Student: The target is a NitT/TauT family transport system substrate-binding protein from Actinomycetes.

Target sequence: MISRRHLLAAGGLTALVAAGCSPADEPAPSPDPAVTVGLTYIPNVQFCAFYLGLKEGLFEDVDVTIRHHGEQEDLFGALARDQEQLVYASSDEAVVAGQELVTVATSYQRYPVEVLFLGQAGDLSELRGKTLGIPGRFGSSYYAALAAMESAGLTEDDLTLQEIGYTQVSAMATGKVDAIMGFTNNELVQLEMMGVEVSKVPISEEPMLVGPGLITTPDRADEPAVAAVVAGLLAAERRVVEDPAAAIEATKEHVPALADPAQLEMAQRVLEATIELWRDPSGEVSVDVDPAAMRRMEEFLTGAGIVSG

Starting minibinder: ELPVLEYFGPEHAELKEEFKEFLEDFAESGGDLEDFVDAMIDFYDEHPELYRIFNDYSFNLLDLYREIKEEYQ

Predicted structure:
């Protein structure tokens, strides 16, 4: 049973009021600025840096609240209405959503969507003549499919791009498709746990798309409160790497299903894969935005006809 | 009853009922996992709004198939 007391924000202005008379009154410390970070609808281990960061007080000089969106909520709608100040979302989707969004941190230093072939495959040219499954012609899976085809010099005349909804794992396991666009920290983990033989192939040699990070508006991008959240996210991701078990425990407070041992094992493997996506080419956790990768992505999405005015 | 049905909000009530009937019809057919994948792909094609309902990593079609076989026999 959850009481209303359990709904109080843990955001902590510890107001220390020093009683005393002095020749000059010192002003009380200003409370930390409040920032709400929007997260997608279903709490999940992929958000563990926020869960652990809040639990351990790693967002310094800013009062962070996380809010999981509603099931029908536009990804950037609350940001546009100034009801949230940041959204944790994929930068490729932010670029597609509109020209007034700015990426201030890139959490996934490595792009998470790759081509997953059933069986053995060595490169993207092997898509020729194959059926490639995607949920639909939207979102990162679709943009990644287009990037993979461009990288391989292929068009939709060279393969079957099949819209299969969120059936990718099962369609792969039953041989209904030859390949899928899959997240290396989701579909790949599930396929490996099922013992399905899969080959993963990156969508490009150079980054053509940019994945999850912190998204805001241009007028907020330089605010000290936003910079404080970015610093806190980096600290939290590093803390997760230091102690993945603590991240899982923090996640359990948000994801009751992890009481089930099979769900727990899945979450642990997803976390291991997610941590590797946070690493830059040197192997270090970083949230730095790569301006060249952002420009390549904008050029690609425009040239593909995905970004429109 | 089936956990997957809890993802449908009130504004998707008609789709929820249609999906529930689809699952019941599939269970009565006696189809296997391969048949379920085919049926689900067809259902998504008719109802693309499902991707807004099942758009997170936590949904697993294999688990749903097992639940249907257990629930409806």
């Amino acid at each position: 049973m959850i009481s209303r007391r359990h709904l109080l924000a843990a955001g902590g202005l510890t107001a220390l009021v020093a009683a005393g008379c002095s020749p000059a009154d010192e002003p009380a410390p200003s409370p930390d600025p409040a920032v709400t970070v929007g997260l997608t609808y279903i709490p999940n281990v992929q958000f563990c840096a926020f869960y652990l960061g809040l639990k351990e007080g790693l967002f310094e000089d800013v009062d962070v609240t996380i809010r999981h969106h509603g099931e029908q909520e536009d990804l950037f709608g609350a940001l546009a209405r100034d009801q949230e100040q940041l959204v944790y979302a994929s930068s490729d989707e932010a670029v597609v959503a509109g020209q007034e969004l700015v990426t201030v941190a890139t959490s996934y230093q490595r792009y998470p969507v790759e081509v997953l072939f059933l069986g053995q495959a060595g490169d993207l040219s092997e898509l020729r003549g194959k059926t490639l499954g995607i949920p639909g012609r939207f979102g990162s899976s679709y943009y990644a499919a287009l990037a993979a085809m461009e990288s391989a010099g292929l068009t939709e005349d060279d393969l079957t791009l099949q819209e299969i909804g969120y059936t990718q794992v099962s369609a792969m396991a039953t041989g209904k498709v030859d390949a899928i666009m899959g997240f290396t920290n989701n579909e790949l983990v599930q396929l490996e746990m099922m013992g399905v033989e899969v080959s993963k192939v990156p969508i490009s040699e150079e980054p053509m798309l940019v994945g999850p990070g912190l998204i805001t508006t241009p007028d907020r991008a330089d605010e000290p409160a936003v910079a404080a959240v970015v610093a806190g996210l980096l600290a939290a991701e590093r803390r997760v790497v230091e102690d993945p078990a603590a991240a899982i425990e923090a996640t359990k407070e948000h994801v009751p299903a992890l009481a089930d041992p099979a769900q727990l094992e899945m979450a642990q493997r997803v976390l291991e894969a997610t941590i590797e996506l946070w690493r830059d080419p040197s192997g270090e956790v970083s949230v730095d935005v790569d301006p060249a990768a952002m420009r390549r992505m904008e050029e690609f999405l425009t040239g593909a006809g995905i970004v429109s005015g | 009853e089936l956990p997957v049905l809890e993802y449908f909000g009130p504004e998707h009530a008609e789709l929820k009922e249609e999906f529930k009937e689809f699952l019941e019809d599939f269970a009565e057919s006696g189809g296997d996992l391969e048949d379920f994948v085919d049926a689900m792909i067809d259902f998504y094609d008719e109802h693309p709004e499902l991707y807004r309902i099942f758009n997170d990593y936590s949904f697993n079609l294999l688990d749903l198939y097992r639940e249907i076989k257990e629930e409806y026999q």

All structures and outcomes discussed here are computed predictions, plausible but not verified by measurement.

What do the binder mutations Asp56Asn and Tyr57Phe do together?

Tutor: They are predicted to improve binding greatly, and this mutant becomes the reference, the design we build on. In this binder loop, Asp56 has no stable partner, whereas Asn56 lies against target Tyr166, Phe183 and Glu187, with a backbone hydrogen bond to Asn186. Phe57 keeps the tyrosine's contacts with target Gln46 and Asn186, adding Asn44, Phe183 and Asn185. Shedding a negative charge near Glu187 and a hydroxyl may let the loop settle closer, though neither mutation is tested alone.

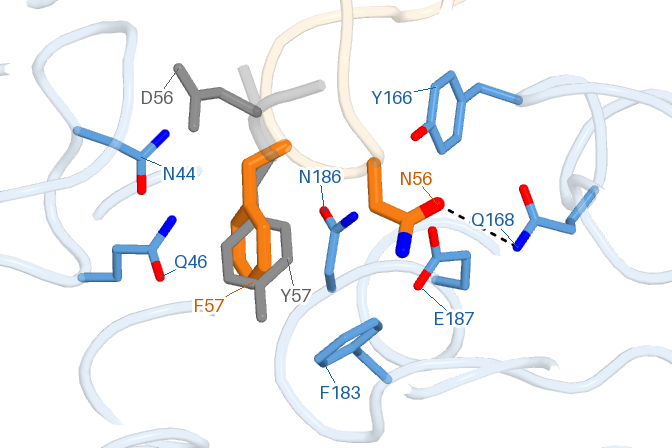
Asp56Asn and Tyr57Phe, old side chains gray and new ones orange, with target residues including Gln46, Phe183, Asn186 and Glu187 in blue. In every panel, a dashed line is a polar contact in that particular model; some don't hold up in repeat predictions, and the text doesn't count them.

Student: What about Asn55Ser, next door?

Tutor: The calculation strongly disfavors it. Asn55 only grazes target Tyr41, Ile42 and Tyr166, yet the mutant cannot be placed reliably on the target. Such light contacts do not explain the loss.

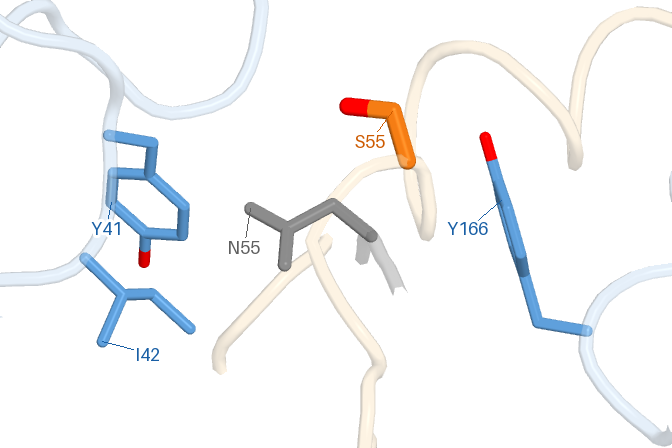
Asn55Ser beside target Tyr41, Ile42 and Tyr166.

Student: And Tyr51Arg, in the binder's fourth helix?

Tutor: It is predicted to be helpful and joins the reference. Tyrosine rests against target Phe138, Gly165 and Tyr166 and hydrogen-bonds to the backbone of Pro135. Arginine still meets Phe138, while forming a salt bridge with target Glu163 and a backbone hydrogen bond to Tyr166. Its long, positively charged side chain probably suits a site with both a ring and an acid.

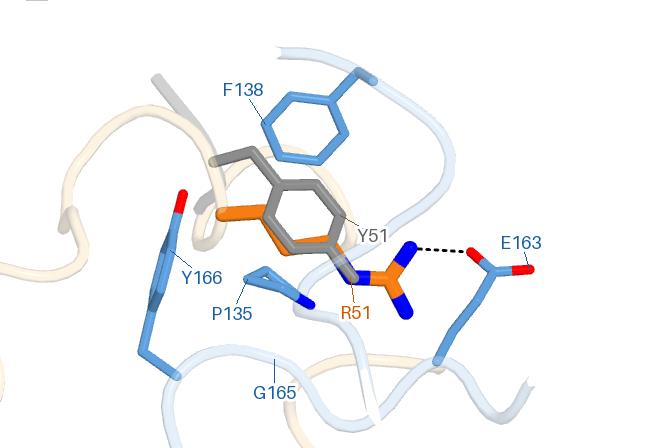
Tyr51Arg with target Pro135, Phe138, Glu163, Gly165 and Tyr166.

Student: How does Leu50Pro with Arg51Phe fare?

Tutor: This pair is predicted to be very harmful, leaving no dependable bound arrangement. Leu50 has no lasting target contact, but proline could disrupt its helix. Phenylalanine also cannot replace arginine's salt bridge to target Glu163.

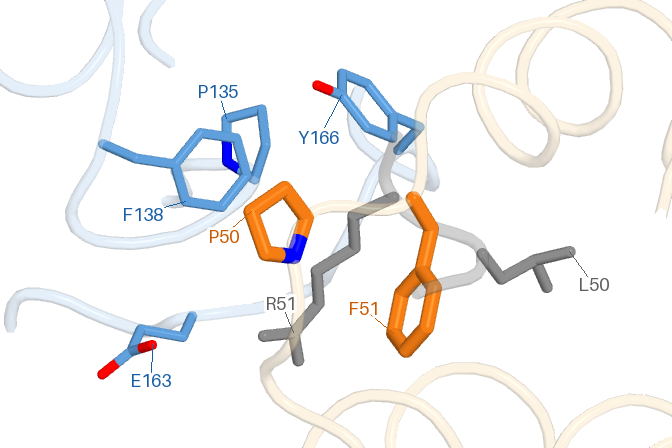
Leu50Pro and Arg51Phe near target Pro135, Phe138, Glu163 and Tyr166.

Student: What happens with His12Phe, in a loop, and Leu62Phe, in the fifth helix?

Tutor: Together they are predicted to impair binding. His12 hydrogen-bonds to target Glu71 and Gln72, while phenylalanine merely leans on Gln72. Phe62 retains leucine's contact with target Met194 and adds Ser170 and Ala173. The lost hydrogen bonds may outweigh that extra packing.

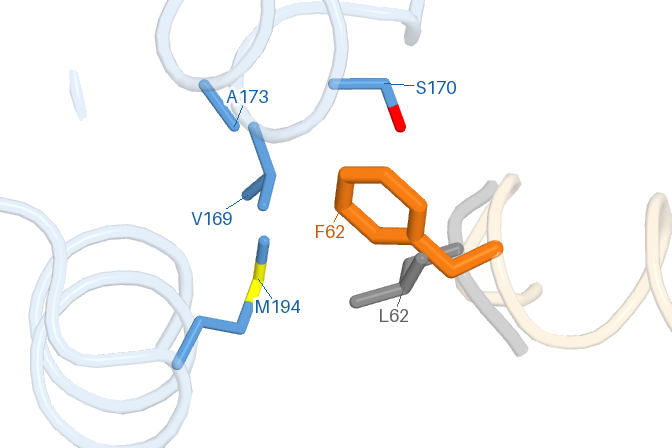
Leu62Phe with target Val169, Ser170, Ala173 and Met194.

Student: Suppose the loop mutation Glu11Met is combined with Asn55Ser?

Tutor: That mutant is favored by the calculation, and both mutations carry forward. Glu11 sits near target Glu71, so neutral methionine, which just brushes target Gln72, plausibly relieves repulsion. Position 55 keeps a faint contact with target Tyr166 and loses one with Ile42. Asn55Ser alone is strongly disfavored in the earlier reference, but that design also lacks Arg51, so the credit cannot be assigned cleanly.

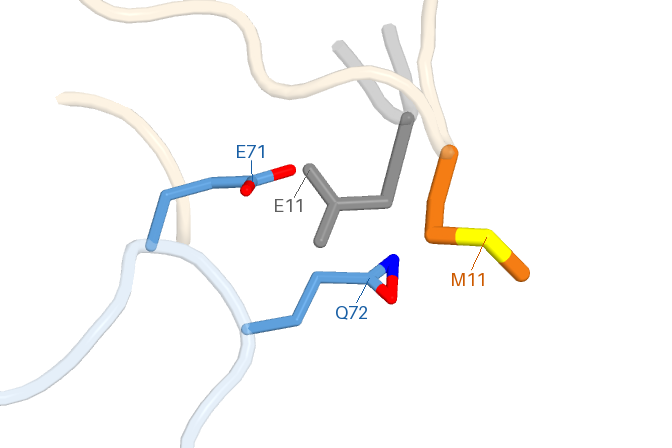
Glu11Met beside target Glu71 and Gln72.

Student: What of Tyr7Arg and Tyr44Leu, in the first and third helices?

Tutor: They are predicted to impair binding severely, and the binder's placement becomes uncertain. In the reference, Tyr7 touches target Ile42 and makes a backbone hydrogen bond to Tyr41, while binder Tyr44 covers target Gly165, Tyr166 and Thr167. Either ring may supply a flat surface that its replacement lacks.

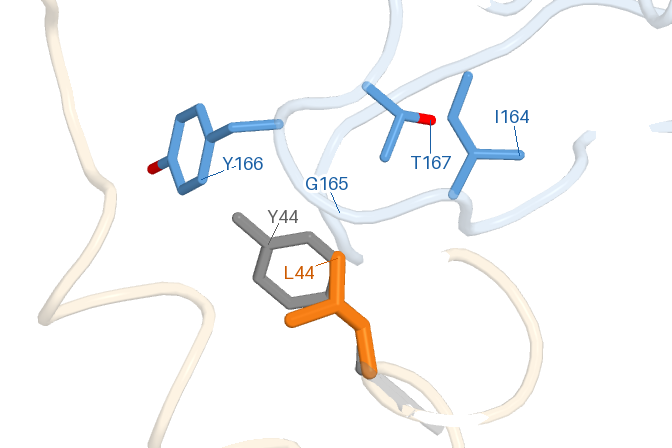
Tyr44Leu with target Ile164, Gly165, Tyr166 and Thr167.

Student: And Leu62Pro?

Tutor: It is heavily disfavored, with no trustworthy model of the complex. Leucine meets target Met194; proline probably sacrifices that contact and, lacking a backbone amide hydrogen, may distort the helix.

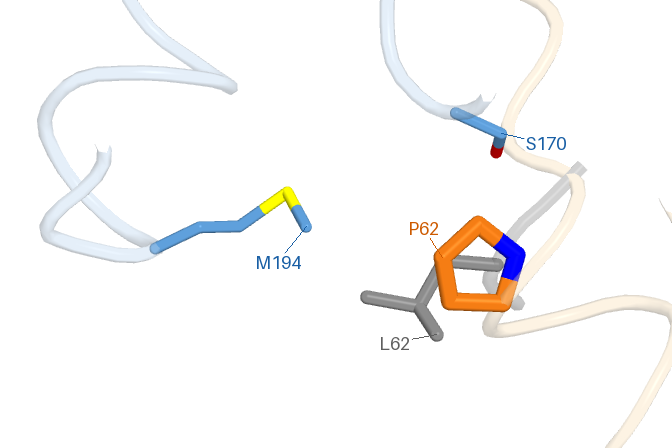
Leu62Pro near target Ser170 and Met194.

Student: How about Tyr7Leu with Ile41Phe?

Tutor: These are predicted to be very harmful, and no clear binding mode emerges. Binder Ile41, in the third helix, fits against target Ile164 and Thr167, where phenylalanine may be too bulky. Losing the Tyr7 ring beside target Ile42 could also matter.

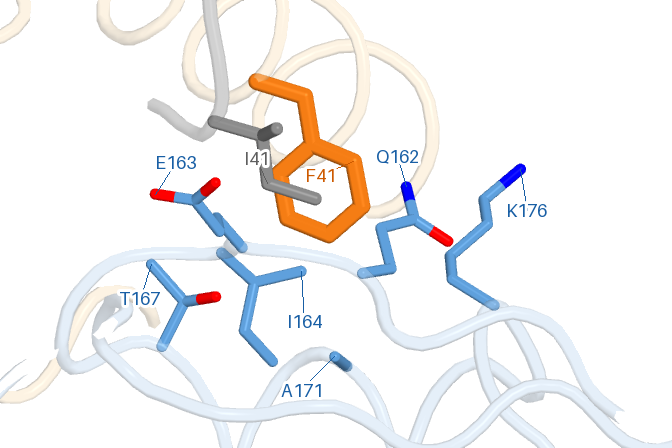
Ile41Phe among target residues including Ile164, Thr167 and Ala171.

Student: What does Ser55Leu do?

Tutor: The calculation strongly disfavors it and cannot position the binder with confidence. Serine only skims target Tyr166, so the contacts say little. A larger, branched side chain might crowd the loop.

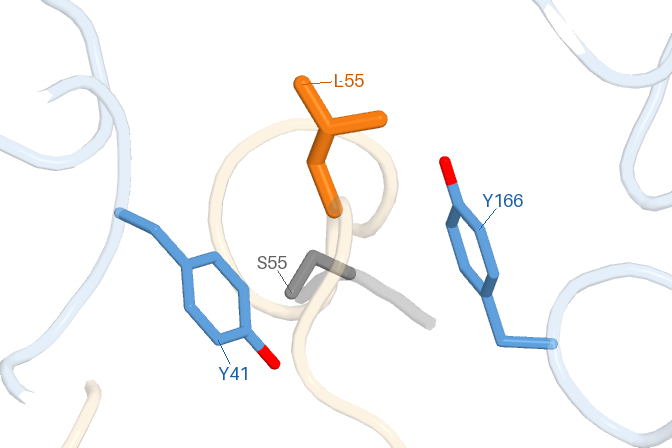
Ser55Leu beside target Tyr41 and Tyr166.

Student: And Tyr7Phe with Leu61Glu, in the fifth helix?

Tutor: Binding is predicted to be greatly impaired. Phe7 still meets target Ile42, but the backbone hydrogen bond to Tyr41 goes. Leu61 contacts target Thr167 and Ser170, whereas glutamate contacts Tyr166 and Thr167. The binder shifts, and its Asn56 loses target Tyr166 and Phe183. The cost of burying a charge is one possible cause.

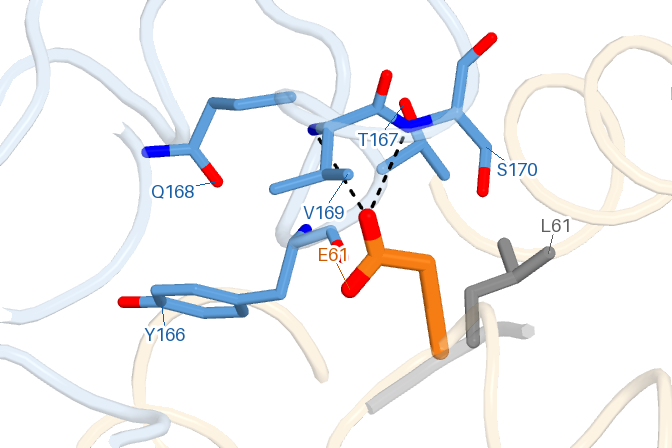
Leu61Glu with target Tyr166 through Ser170.

Student: What follows from Met11Glu together with Ser58Pro?

Tutor: This mutant is predicted to be highly harmful. Glu11 loses methionine's slight touch on target Gln72. Pro58, in a loop, adds target Tyr41 to serine's Ile42 contact, but binder Tyr7 loses both those partners, and binder His12 loses its hydrogen bond to target Glu71. Proline may displace Tyr7, and the restored negative charge may contribute.

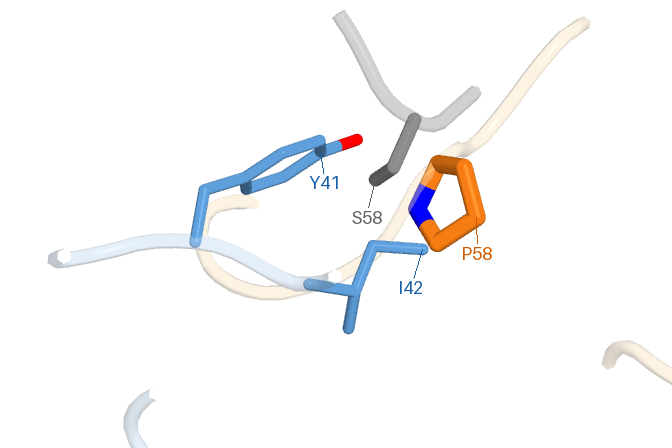
Ser58Pro beside target Tyr41 and Ile42.

Student: How do Tyr44Phe and Ile53Gln fare?

Tutor: They are strongly disfavored. Phe44 keeps target Gly165, Tyr166 and Thr167. Gln53, in the fourth helix, keeps isoleucine's contact with target Glu71 and adds hydrogen bonds to Glu71 and Gln72. The contacts do not account for this result.

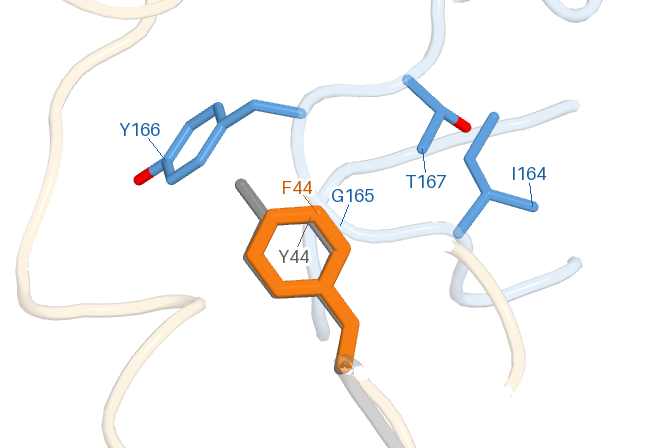
Tyr44Phe with target Ile164, Gly165, Tyr166 and Thr167.

Student: What about Arg51Trp with Arg52Trp?

Tutor: The pair is predicted to impair binding sharply. Trp51 stays against target Phe138 but gives up the Glu163 salt bridge and the hydrogen bonds to Pro135 and Tyr166. Position 52 trades a glancing contact with target Glu71 for packing against Gln72, and binder Asn56 loses target Glu187. Removing positive charges near these acids is probably costly.

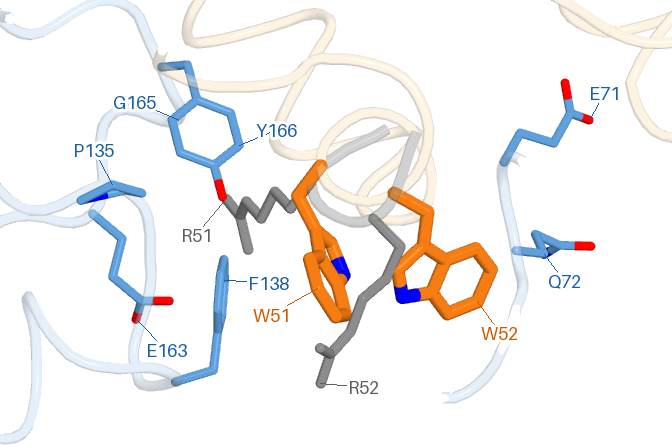
Arg51Trp and Arg52Trp with target residues including Glu71, Gln72, Phe138 and Glu163.

Student: Which design comes out best overall?

Tutor: The one carrying Glu11Met, Tyr51Arg, Asn55Ser, Asp56Asn and Tyr57Phe. It is strongly favored over the start, and its interface is predicted with confidence.

Its sequence is: ELPVLEYFGPMHAELKEEFKEFLEDFAESGGDLEDFVDAMIDFYDEHPELRRIFSNFSFNLLDLYREIKEEYQ

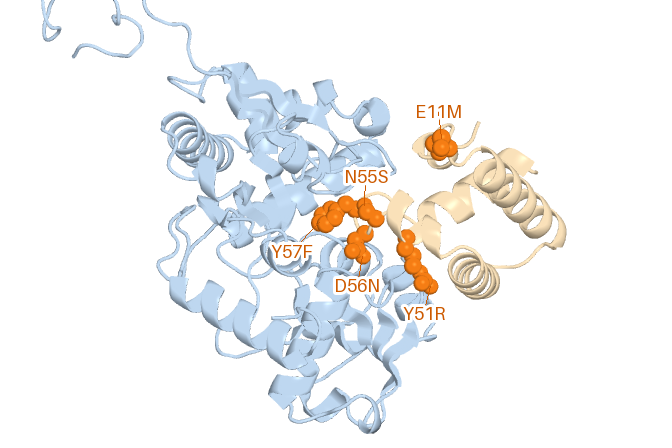
The whole final complex, target pale blue and binder pale orange, with side chains that differ from the start as orange spheres.

Student: So what does this target want from a binder?

Tutor: The predictions favor a neutral Asn56 and an aromatic Phe57 against the target surface around Phe183 and Asn186, plus Arg51 spanning target Phe138 and Glu163. Near target Glu71 and Gln72, they favor a hydrogen-bonding His12 and an uncharged residue at 11, the latter seen only alongside Ser55. The favored binder also keeps tyrosines at 7 and 44 and aliphatic side chains at 41, 53, 61 and 62.

The predictions argue against acids at binder positions 11, 56 and 61, prolines at 50, 58 and 62, aromatic rings at 51, and leucine at 55. Much of that comes from paired mutations, so the firmest predicted preferences are arginine over tyrosine at 51, leucine over proline at 62, and caution with any change at 55.